# A nanobody against a UPF0251 protein

## The starting interface

The target is the UPF0251 protein SAMN02745220_03821 from Desulfocapsaceae, possibly a single domain of it.

Target sequence: MSPRPKKQRNCEGSFCGQAYKPTGTPLKDLKQIELHRDELEALRLCDSEGLTQEEAGARMGVSRGTIQRILTVARKKTSTSLARGYAIIFVSDEE

The binder is a 120-residue nanobody, numbered sequentially rather than by an antibody scheme.

Starting design: QVQLQESGGGLVQPGGSLRLSCAASGLTSKYYSMSWYRQAPGKERELVATTSTLFGESQYADSVKGRFTISRDNAKNTVSLQMNSLKPEDTAVYYCNLYRFRYGDHDDYWGQGTQVTVSS

Structure prediction before any mutation:
Amino acid sequence: MSPRPKKQRNCEGSFCGQAYKPTGTPLKDLKQIELHRDELEALRLCDSEGLTQEEAGARMGVSRGTIQRILTVARKKTSTSLARGYAIIFVSDEE
Amino acid sequence: QVQLQESGGGLVQPGGSLRLSCAASGLTSKYYSMSWYRQAPGKERELVATTSTLFGESQYADSVKGRFTISRDNAKNTVSLQMNSLKPEDTAVYYCNLYRFRYGDHDDYWGQGTQVTVSS
């Protein structure tokens, strides 16, 4: 396999370049869902750390309603991956 | 390393205007928000306004809605706070904050603060 493109994504943080997947099946044989940086951050603030959506919005610079929309997508991606055995991929957008 | 440089504070009469500015350097991505907080003597620091580079949104504390406007210049990584119709209650040290989110962790950077005083 070729390496990442020379204009690689600016991937930052402790989970950068990692994946969560079912054991026993190679990543290449799994359907992959990308969980974006903002989606993971909203989950971390609200569902892991217990902040209100208003508090998470204050940190991420958005309204409570925008946090709710991000969470809706993020929760669906993570729940679908768990229920259907997909891999969750942590990649960043190019910057 | 991200660094923040604030400017624009001062003394102004009630009903007057000031414009605060905060320039950020050392940024490598769009995954951050910039905010203004303020702290009056003897009070807790409070959020005044916040804006997201990624989403292009801005949010305001109820006490400043309609009077303050936060804006961004993405080419210069600068955020400004236009403060109109200033009241004595707006007197505080104003702090620029940059919150950068990353996969699995985050960074939180603070400016040194600039004094805004609204007095006759």
């Amino acid at each position: 396999m070729s390496p990442r493109p020379k204009k690689q994504r600016n991937c930052e943080g402790s989970f950068c370049g990692q994946a969560y997947k079912p054991t026993g099946t190679p990543l290449k044989d799994l359907k992959q869902i990308e969980l974006h940086r903002d989606e993971l951050e909203a989950l971390r603030l609200c569902d892991s750390e217990g902040l209100t959506q208003e508090e998470a919005g204050a940190r991420m610079g958005v309204s409570r309603g925008t946090i709710q929309r991000i969470l809706t997508v993020a929760r669906k991606k993570t729940s679908t991956s768990l229920a259907r055995g997909y891999a969750i991929i942590f990649v960043s957008d190019e910057e | 390393q991200v660094q923040l440089q604030e400017s624009g504070g001062g003394l102004v009469q009630p009903g007057g205007s000031l414009r605060l500015s905060c320039a950020a350097s050392g940024l490598t991505s769009k995954y951050y928000s910039m905010s203004w907080y303020r702290q009056a003597p003897g009070k807790e620091r409070e959020l005044v306004a916040t804006t997201s580079t990624l989403f292009g949104e801005s949010q305001y504390a109820d006490s400043v809605k309609g009077r303050f406007t936060i804006s961004r210049d993405n080419a210069k990584n600068t955020v400004s706070l236009q403060m109109n119709s200033l009241k004595p209650e707006d007197t505080a040290v104003y702090y620029c904050n940059l919150y950068r989110f990353r996969y699995g962790d985050h960074d939180d950077y603070w400016g040194q603060g600039t004094q805004v005083t609204v007095s006759s």

Every structure and binding effect here is computed, not measured.

The binder's CDR3 reaches the target's loop from C11 to F15, the helix carrying R37, E41 and R44, and the strand around F90. CDR2 lies along target A58 to T66 and touches D38. CDR1 meets target E12, R37, R59, M60 and the acidic tail. All mutations are in the binder, and each candidate is built on, and compared with, the best design so far.

## CDR3 and the target's N-terminal loop

Binder D105 hydrogen-bonds to the backbone of target S14. Does D105G send binding up, send it down, or leave it flat?

Prediction: Up. Glycine makes no steady contact, and binder Y103 loses a backbone hydrogen bond to target F15, so the contacts do not explain the gain. Glycine may let the loop bend more comfortably. D105G is carried forward.

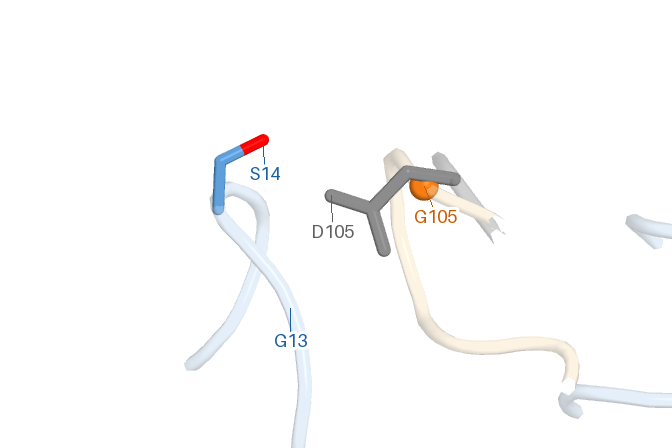
D105G beside target G13 and S14, with the old side chain gray, the new one orange and target residues blue. The close-ups each come from a single predicted structure, whose polar contacts are dashed; some don't hold up in repeat predictions, and the text doesn't count them.

Binder Y103 packs against target C11, F15, H36, R37, L40, F90 and V91. Its backbone pairs with target E12 and S14, and it also hydrogen-bonds to the backbone of L35, R37 and V91. Is binding stronger or weaker with Y103I?

Prediction: Weaker. Isoleucine packs only on target R37, L40 and F90, and the hydrogen bonds disappear, as do binder T28's and R102's contacts with target E12. A short, branched side chain probably fits this pocket poorly.

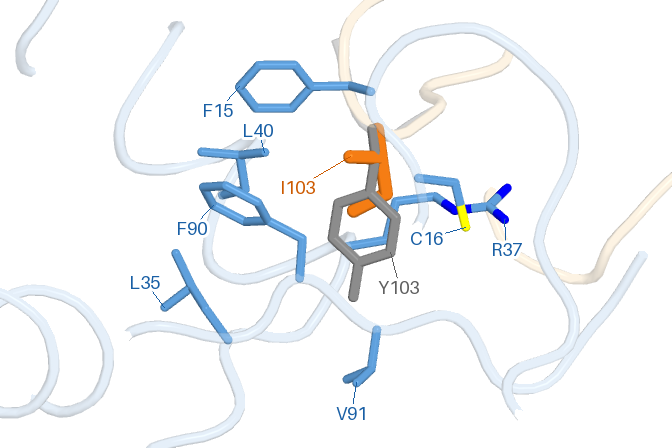
Y103I among target F15, L35, R37, L40, F90 and V91.

Binder Y99 hydrogen-bonds to target E41 and R44 and packs on E41 and R59, while Y103 fills its pocket. What happens to binding with Y99T+Y103Q?

Prediction: It likely drops sharply. The complex cannot be modelled with confidence. Replacing both rings with smaller polar groups plausibly removes two anchors, though their shares cannot be separated.

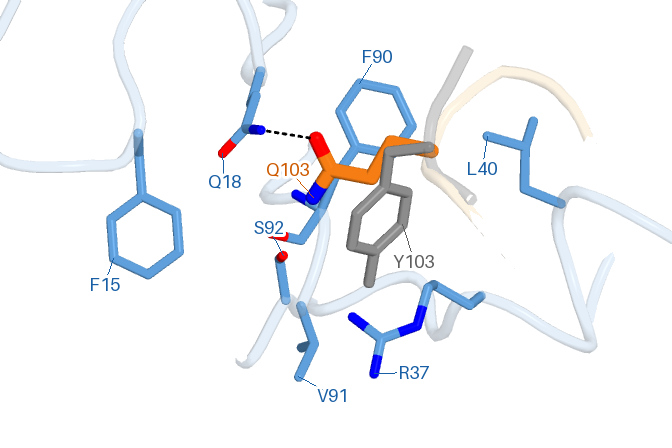
Y103Q near target F15, R37, L40, F90 and V91.

## CDR2 and the turn at target G61

Binder S52 rests on target G61, and their backbones share a hydrogen bond. Would ordering S52N give a better binder?

Prediction: No, a worse one. Asparagine bonds to the backbone of target M60 and packs on G61 and V62, and binder R100 gains a salt bridge to target E12. The backbone bond to G61 is lost, however, which may outweigh these additions.

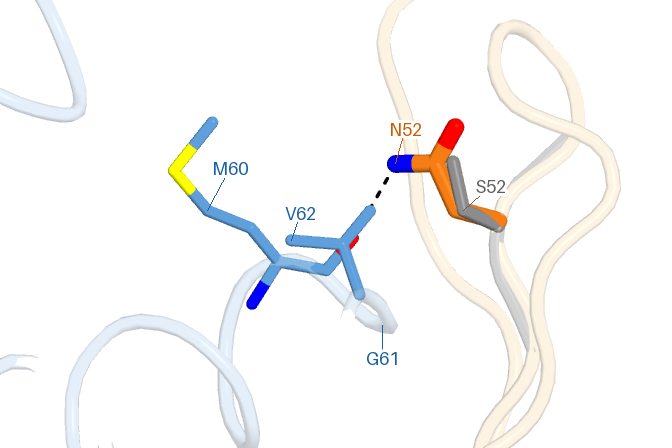
S52N beside target M60, G61 and V62.

## CDR1 and CDR3

Binder S35 grazes target A58, and binder G104 brushes target S14, F15 and L40. Up, down or flat: how does S35A+G104R affect binding?

Prediction: Flat. A35 has no steady partner, and R104 packs on target Q18. Binder T50 gains packing on target A58, while several contacts with target E12 and S14 fade. Gains and losses may cancel, and neither mutation is kept.

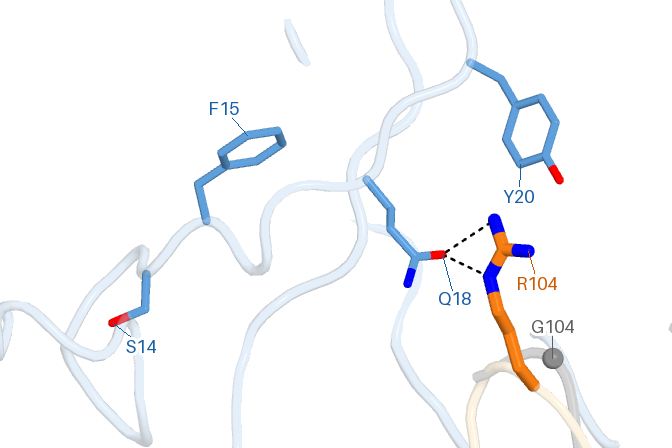
G104R near target S14, F15, Q18 and Y20.

Binder Y31 packs on target R37 and D93. Binder S33 bonds to the backbone of target R59 and packs on M60. Does Y31L+S33K make binding stronger or weaker?

Prediction: Much weaker. No reliable bound arrangement emerges. Lysine may be too long for the space beside target M60, and leucine lacks tyrosine's flat face, but either mutation could be responsible.

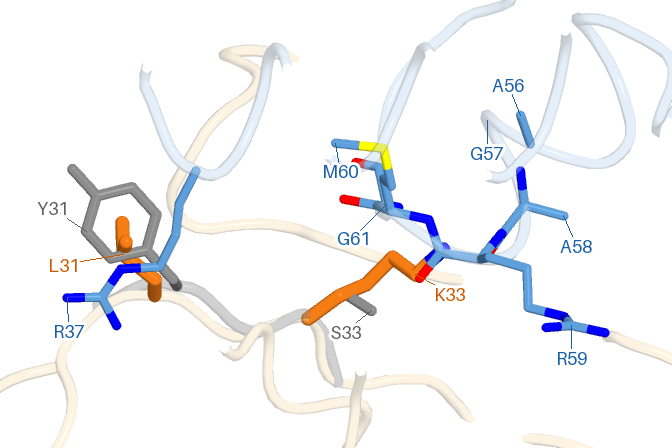
Y31L+S33K laid onto the earlier design's pose, near target R37 and A56 to G61.

## The pocket around target F90

Binder Y103 spans the pocket between target F15, R37 and F90, with hydrogen bonds to the surrounding backbone. What happens to binding with Y103S?

Prediction: It likely goes down. Serine only skims the pocket's lining and keeps none of those bonds. It has a hydroxyl, as tyrosine does, but presumably lacks the reach and bulk to serve here.

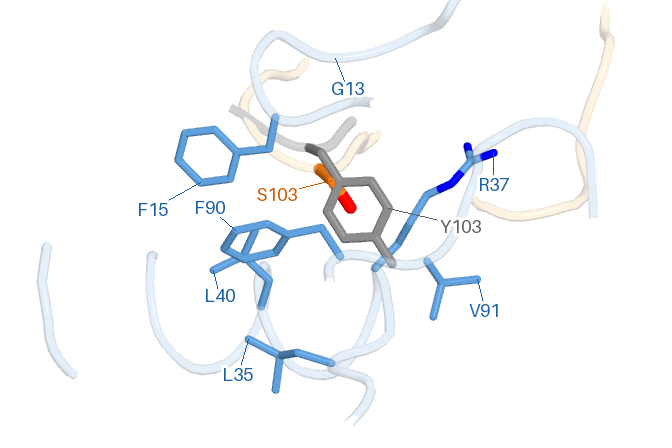
Y103S among target F15, L35, R37, L40, F90 and V91.

Next to the pocket-filling Y103, binder R102 packs on target E12. Would R102L+Y103F be a better binder to order?

Prediction: No, a worse one. L102 still packs on target E12, and F103 keeps most of the packing and the pairing with the target's N-terminal loop. The bonds to the backbone of target L35, R37 and V91 vanish with the hydroxyl. That may cost something, but so may removing a positive charge beside E12.

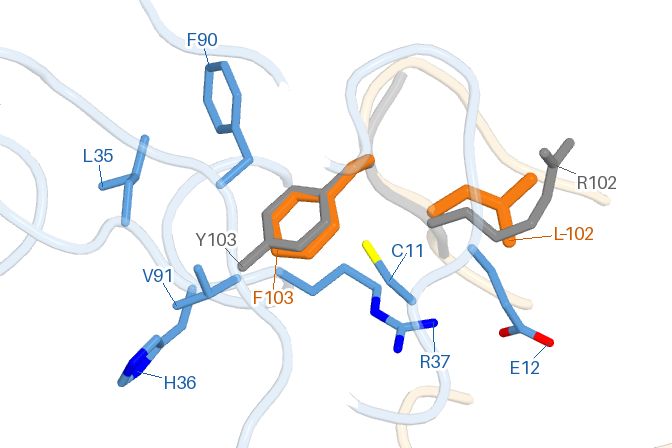
R102L+Y103F with target C11, E12, L35, R37, F90 and V91.

## Around target D38

Binder F55 packs on target D38, V62, T66 and I70. Is binding up, down or flat with F55Y?

Prediction: Flat. Tyrosine keeps that packing and adds a hydrogen bond to target D38. The bond may only repay the cost of taking the hydroxyl out of water. F55 stays.

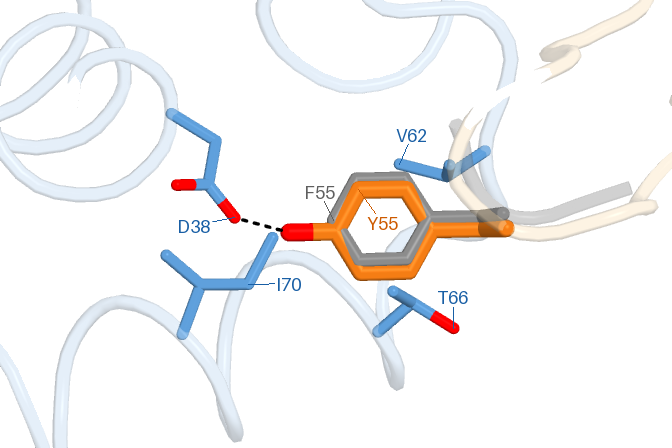
F55Y against target D38, V62, T66 and I70.

Binder Y31 lies against target R37 and D93, and binder S52 pairs with target G61. Which word fits binding with Y31R+S52N, stronger or weaker?

Prediction: Weaker, by a wide margin. Yet R31 forms salt bridges with target D38 and D93, and N52 bonds to both M60 and G61 of the target. Binder L54 loses its packing on target D38, but the contacts hardly account for such a fall. S52N alone costs less, which suggests that arginine is a poor substitute at 31, perhaps because it sits against positive target R37.

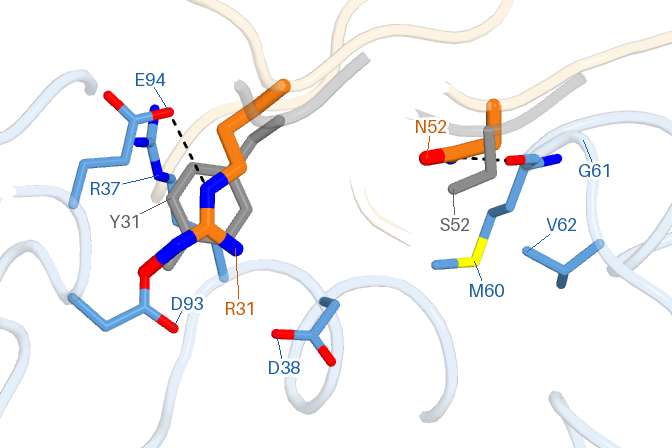
Y31R+S52N near target R37, D38, M60, G61, V62 and D93.

Binder L54 packs on target D38, and binder F101 on target R37, D38, E41 and M60. What happens to binding with L54R+F101W?

Prediction: It likely goes up. R54 forms a salt bridge with target D38 and a hydrogen bond to H36. W101 keeps the old packing and also hydrogen-bonds to D38, while binder S52 loses its backbone bond to target G61. Giving the carboxylate polar partners in place of purely nonpolar ones probably helps, though neither mutation is tested alone. Both are carried forward.

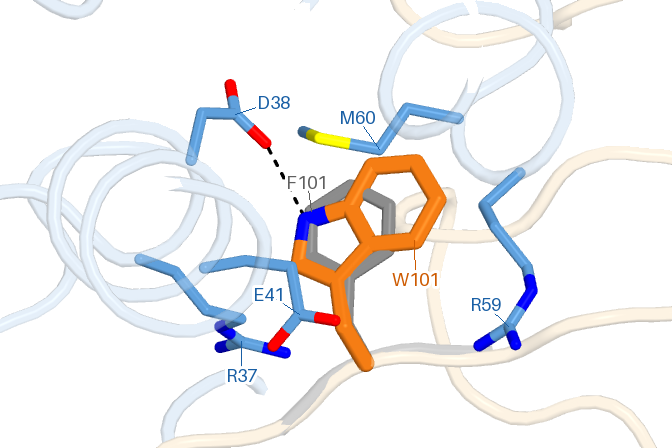
F101W among target R37, D38, E41, R59 and M60.

## Contacts across the three loops

Binder T28 hydrogen-bonds to target E12, and binder Q59 packs on target V62 and S63. Would ordering T28I+Q59D improve on the best design so far?

Prediction: No, it gives an equivalent binder. I28 has no lasting contact and D59 hardly reaches its neighbours, while binder F55 gains packing on target M60. The lost contacts appear to contribute little. Neither mutation is kept.

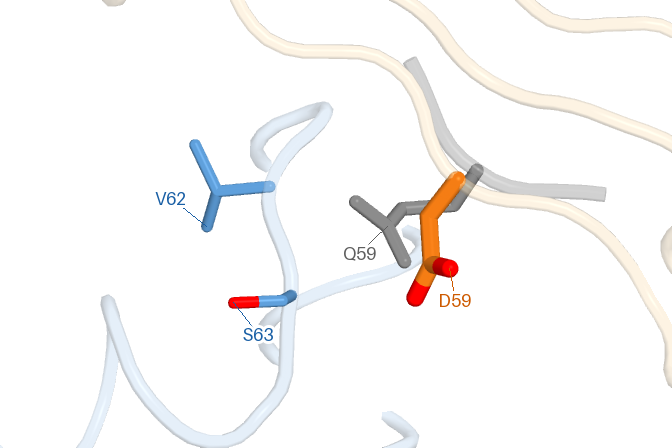
Q59D beside target V62 and S63.

Binder Y31 now packs on target H36, R37 and D38. Binder Y99 bonds to target E41 and R44 and packs on E41 and R59. Up, down or flat for Y31K+Y99W?

Prediction: Far down. The binder has no trustworthy placement on the target. Lysine removes a ring and puts positive charge near target R37, while tryptophan adds bulk and lacks the hydroxyl that probably links E41 and R44. Either could be at fault.

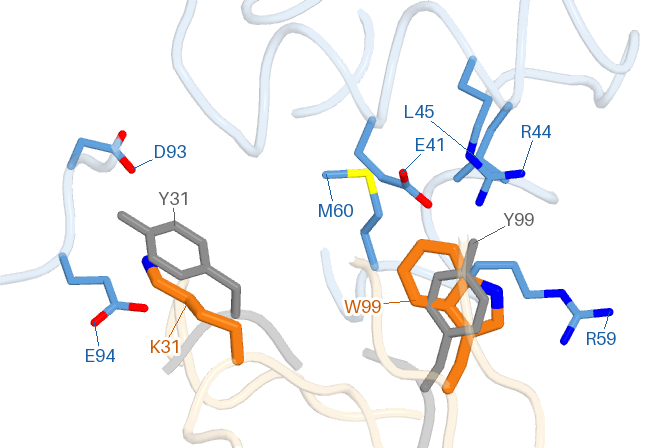
Y31K+Y99W with target E41, R44, L45, R59, M60, D93 and E94.

Binder S52 now only packs on target G61, and binder R102 packs on target E12. Is binding stronger or weaker with S52N+R102Y?

Prediction: Stronger. N52 bonds to the backbone of target M60, restores the backbone bond to G61 and packs on V62. Y102 covers target E12 and G13, and binder R100 gains a salt bridge to E12. S52N fares worse in the earlier candidates, so the gain may come from Y102, or from asparagine suiting a design that now carries R54 and W101. Both mutations are carried forward.

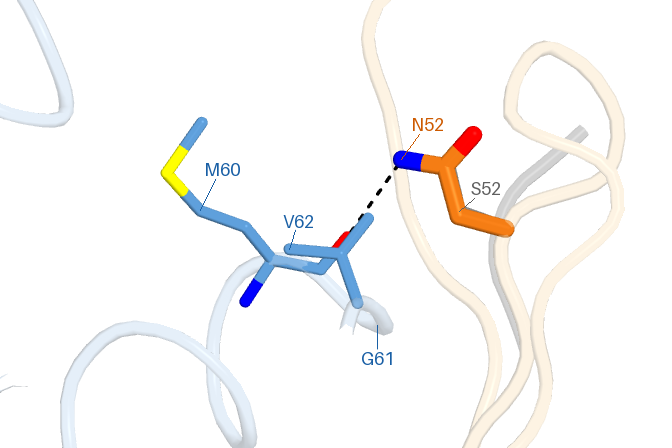
S52N against target M60, G61 and V62.

Binder K30 packs on target E94, while binder S33 bonds to the backbone of target R59 and packs on M60. What happens to binding with K30R+S33A?

Prediction: It likely stays put. R30 only brushes the target's acidic tail, and A33 keeps the packing on target M60 without the hydrogen bond. Small size may matter more than the hydroxyl at 33. K30 and S33 remain.

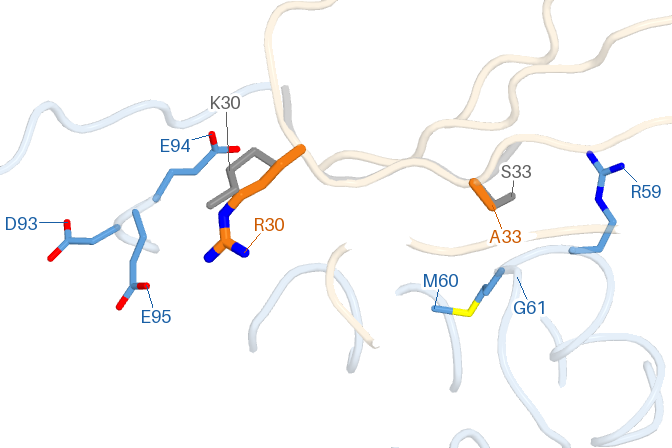
K30R+S33A near target R59 to G61 and D93 to E95.

## The target's helices and the F90 pocket

Binder F55 covers target D38, V62, T66 and I70, and binder Y103 still fills and hydrogen-bonds within its pocket. Would F55K+Y103L be a better order?

Prediction: No, an equivalent binder. K55 trades most of the packing for a salt bridge to target D38. L103 packs on target F15, C16, R37, F90, V91 and S92 and, unlike isoleucine or serine, keeps the backbone pairing with the N-terminal loop. Tyrosine is thus not indispensable in this design, although K55 could be offsetting a loss. Neither mutation is kept.

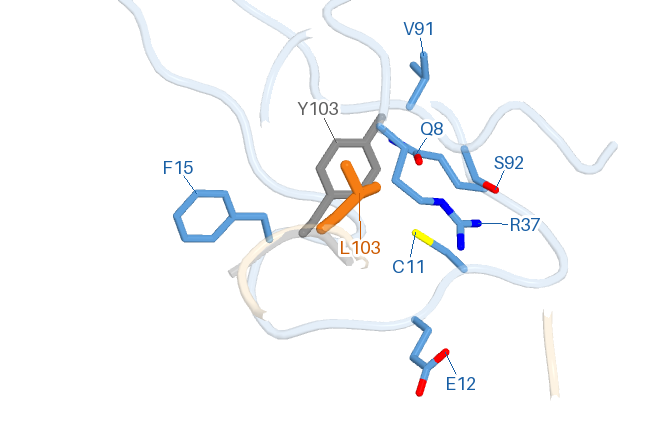
Y103L among target C11, E12, F15, R37, V91 and S92.

Binder K30 rests on target E94, and binder H106 packs on and hydrogen-bonds to target R44. Does K30Y+H106D move binding up, move it down, or leave it flat?

Prediction: Down. Y30 scarcely reaches target E94. D106 forms a salt bridge with target R44 but sits close to negative E41. That repulsion may be the cost, as may the loss of lysine beside the acidic tail.

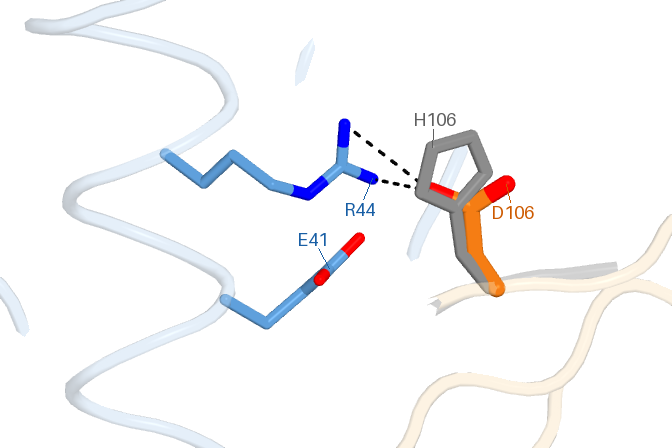
H106D beside target E41 and R44.

## What this target wants

The best design overall carries S52N+L54R+F101W+R102Y+D105G. It is predicted to bind far better than the starting design, with a confidently modelled interface.

Final design: QVQLQESGGGLVQPGGSLRLSCAASGLTSKYYSMSWYRQAPGKERELVATTNTRFGESQYADSVKGRFTISRDNAKNTVSLQMNSLKPEDTAVYYCNLYRWYYGGHDDYWGQGTQVTVSS

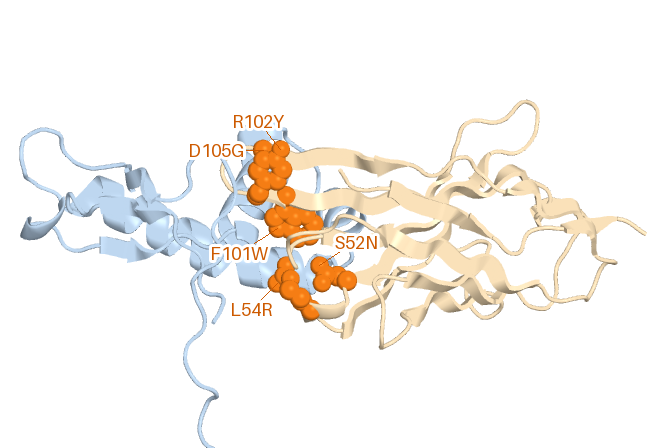
The final complex, with the target pale blue, the binder pale orange and side chains that differ from the start as orange spheres.

The predictions favor a large hydrophobic side chain at binder 103, filling the pocket of target F15, R37 and F90 while its backbone pairs with the N-terminal loop. Tyrosine is the best-supported choice, leucine is tolerated alongside K55, and isoleucine and serine lose ground. They also favor keeping binder Y31 against target R37 and binder Y99 at target E41 and R44. Every candidate replacing either fares far worse, though always with a second mutation.

Around target D38, they favor a positive charge at binder 54 together with an aromatic hydrogen-bond donor at 101. Binder 55 accepts phenylalanine or tyrosine. Asparagine at 52, bonding to the target backbone at M60 and G61, is favored only with Y102 in the design carrying R54 and W101. Glycine is favored over aspartate at 105.

The predictions argue for keeping binder 33 small and for avoiding positive charge at 31 and, less certainly, negative charge at 106. This target sets opposite charges side by side, R37 with D38 and E41 with R44, so a new salt bridge can bring a like charge close as well.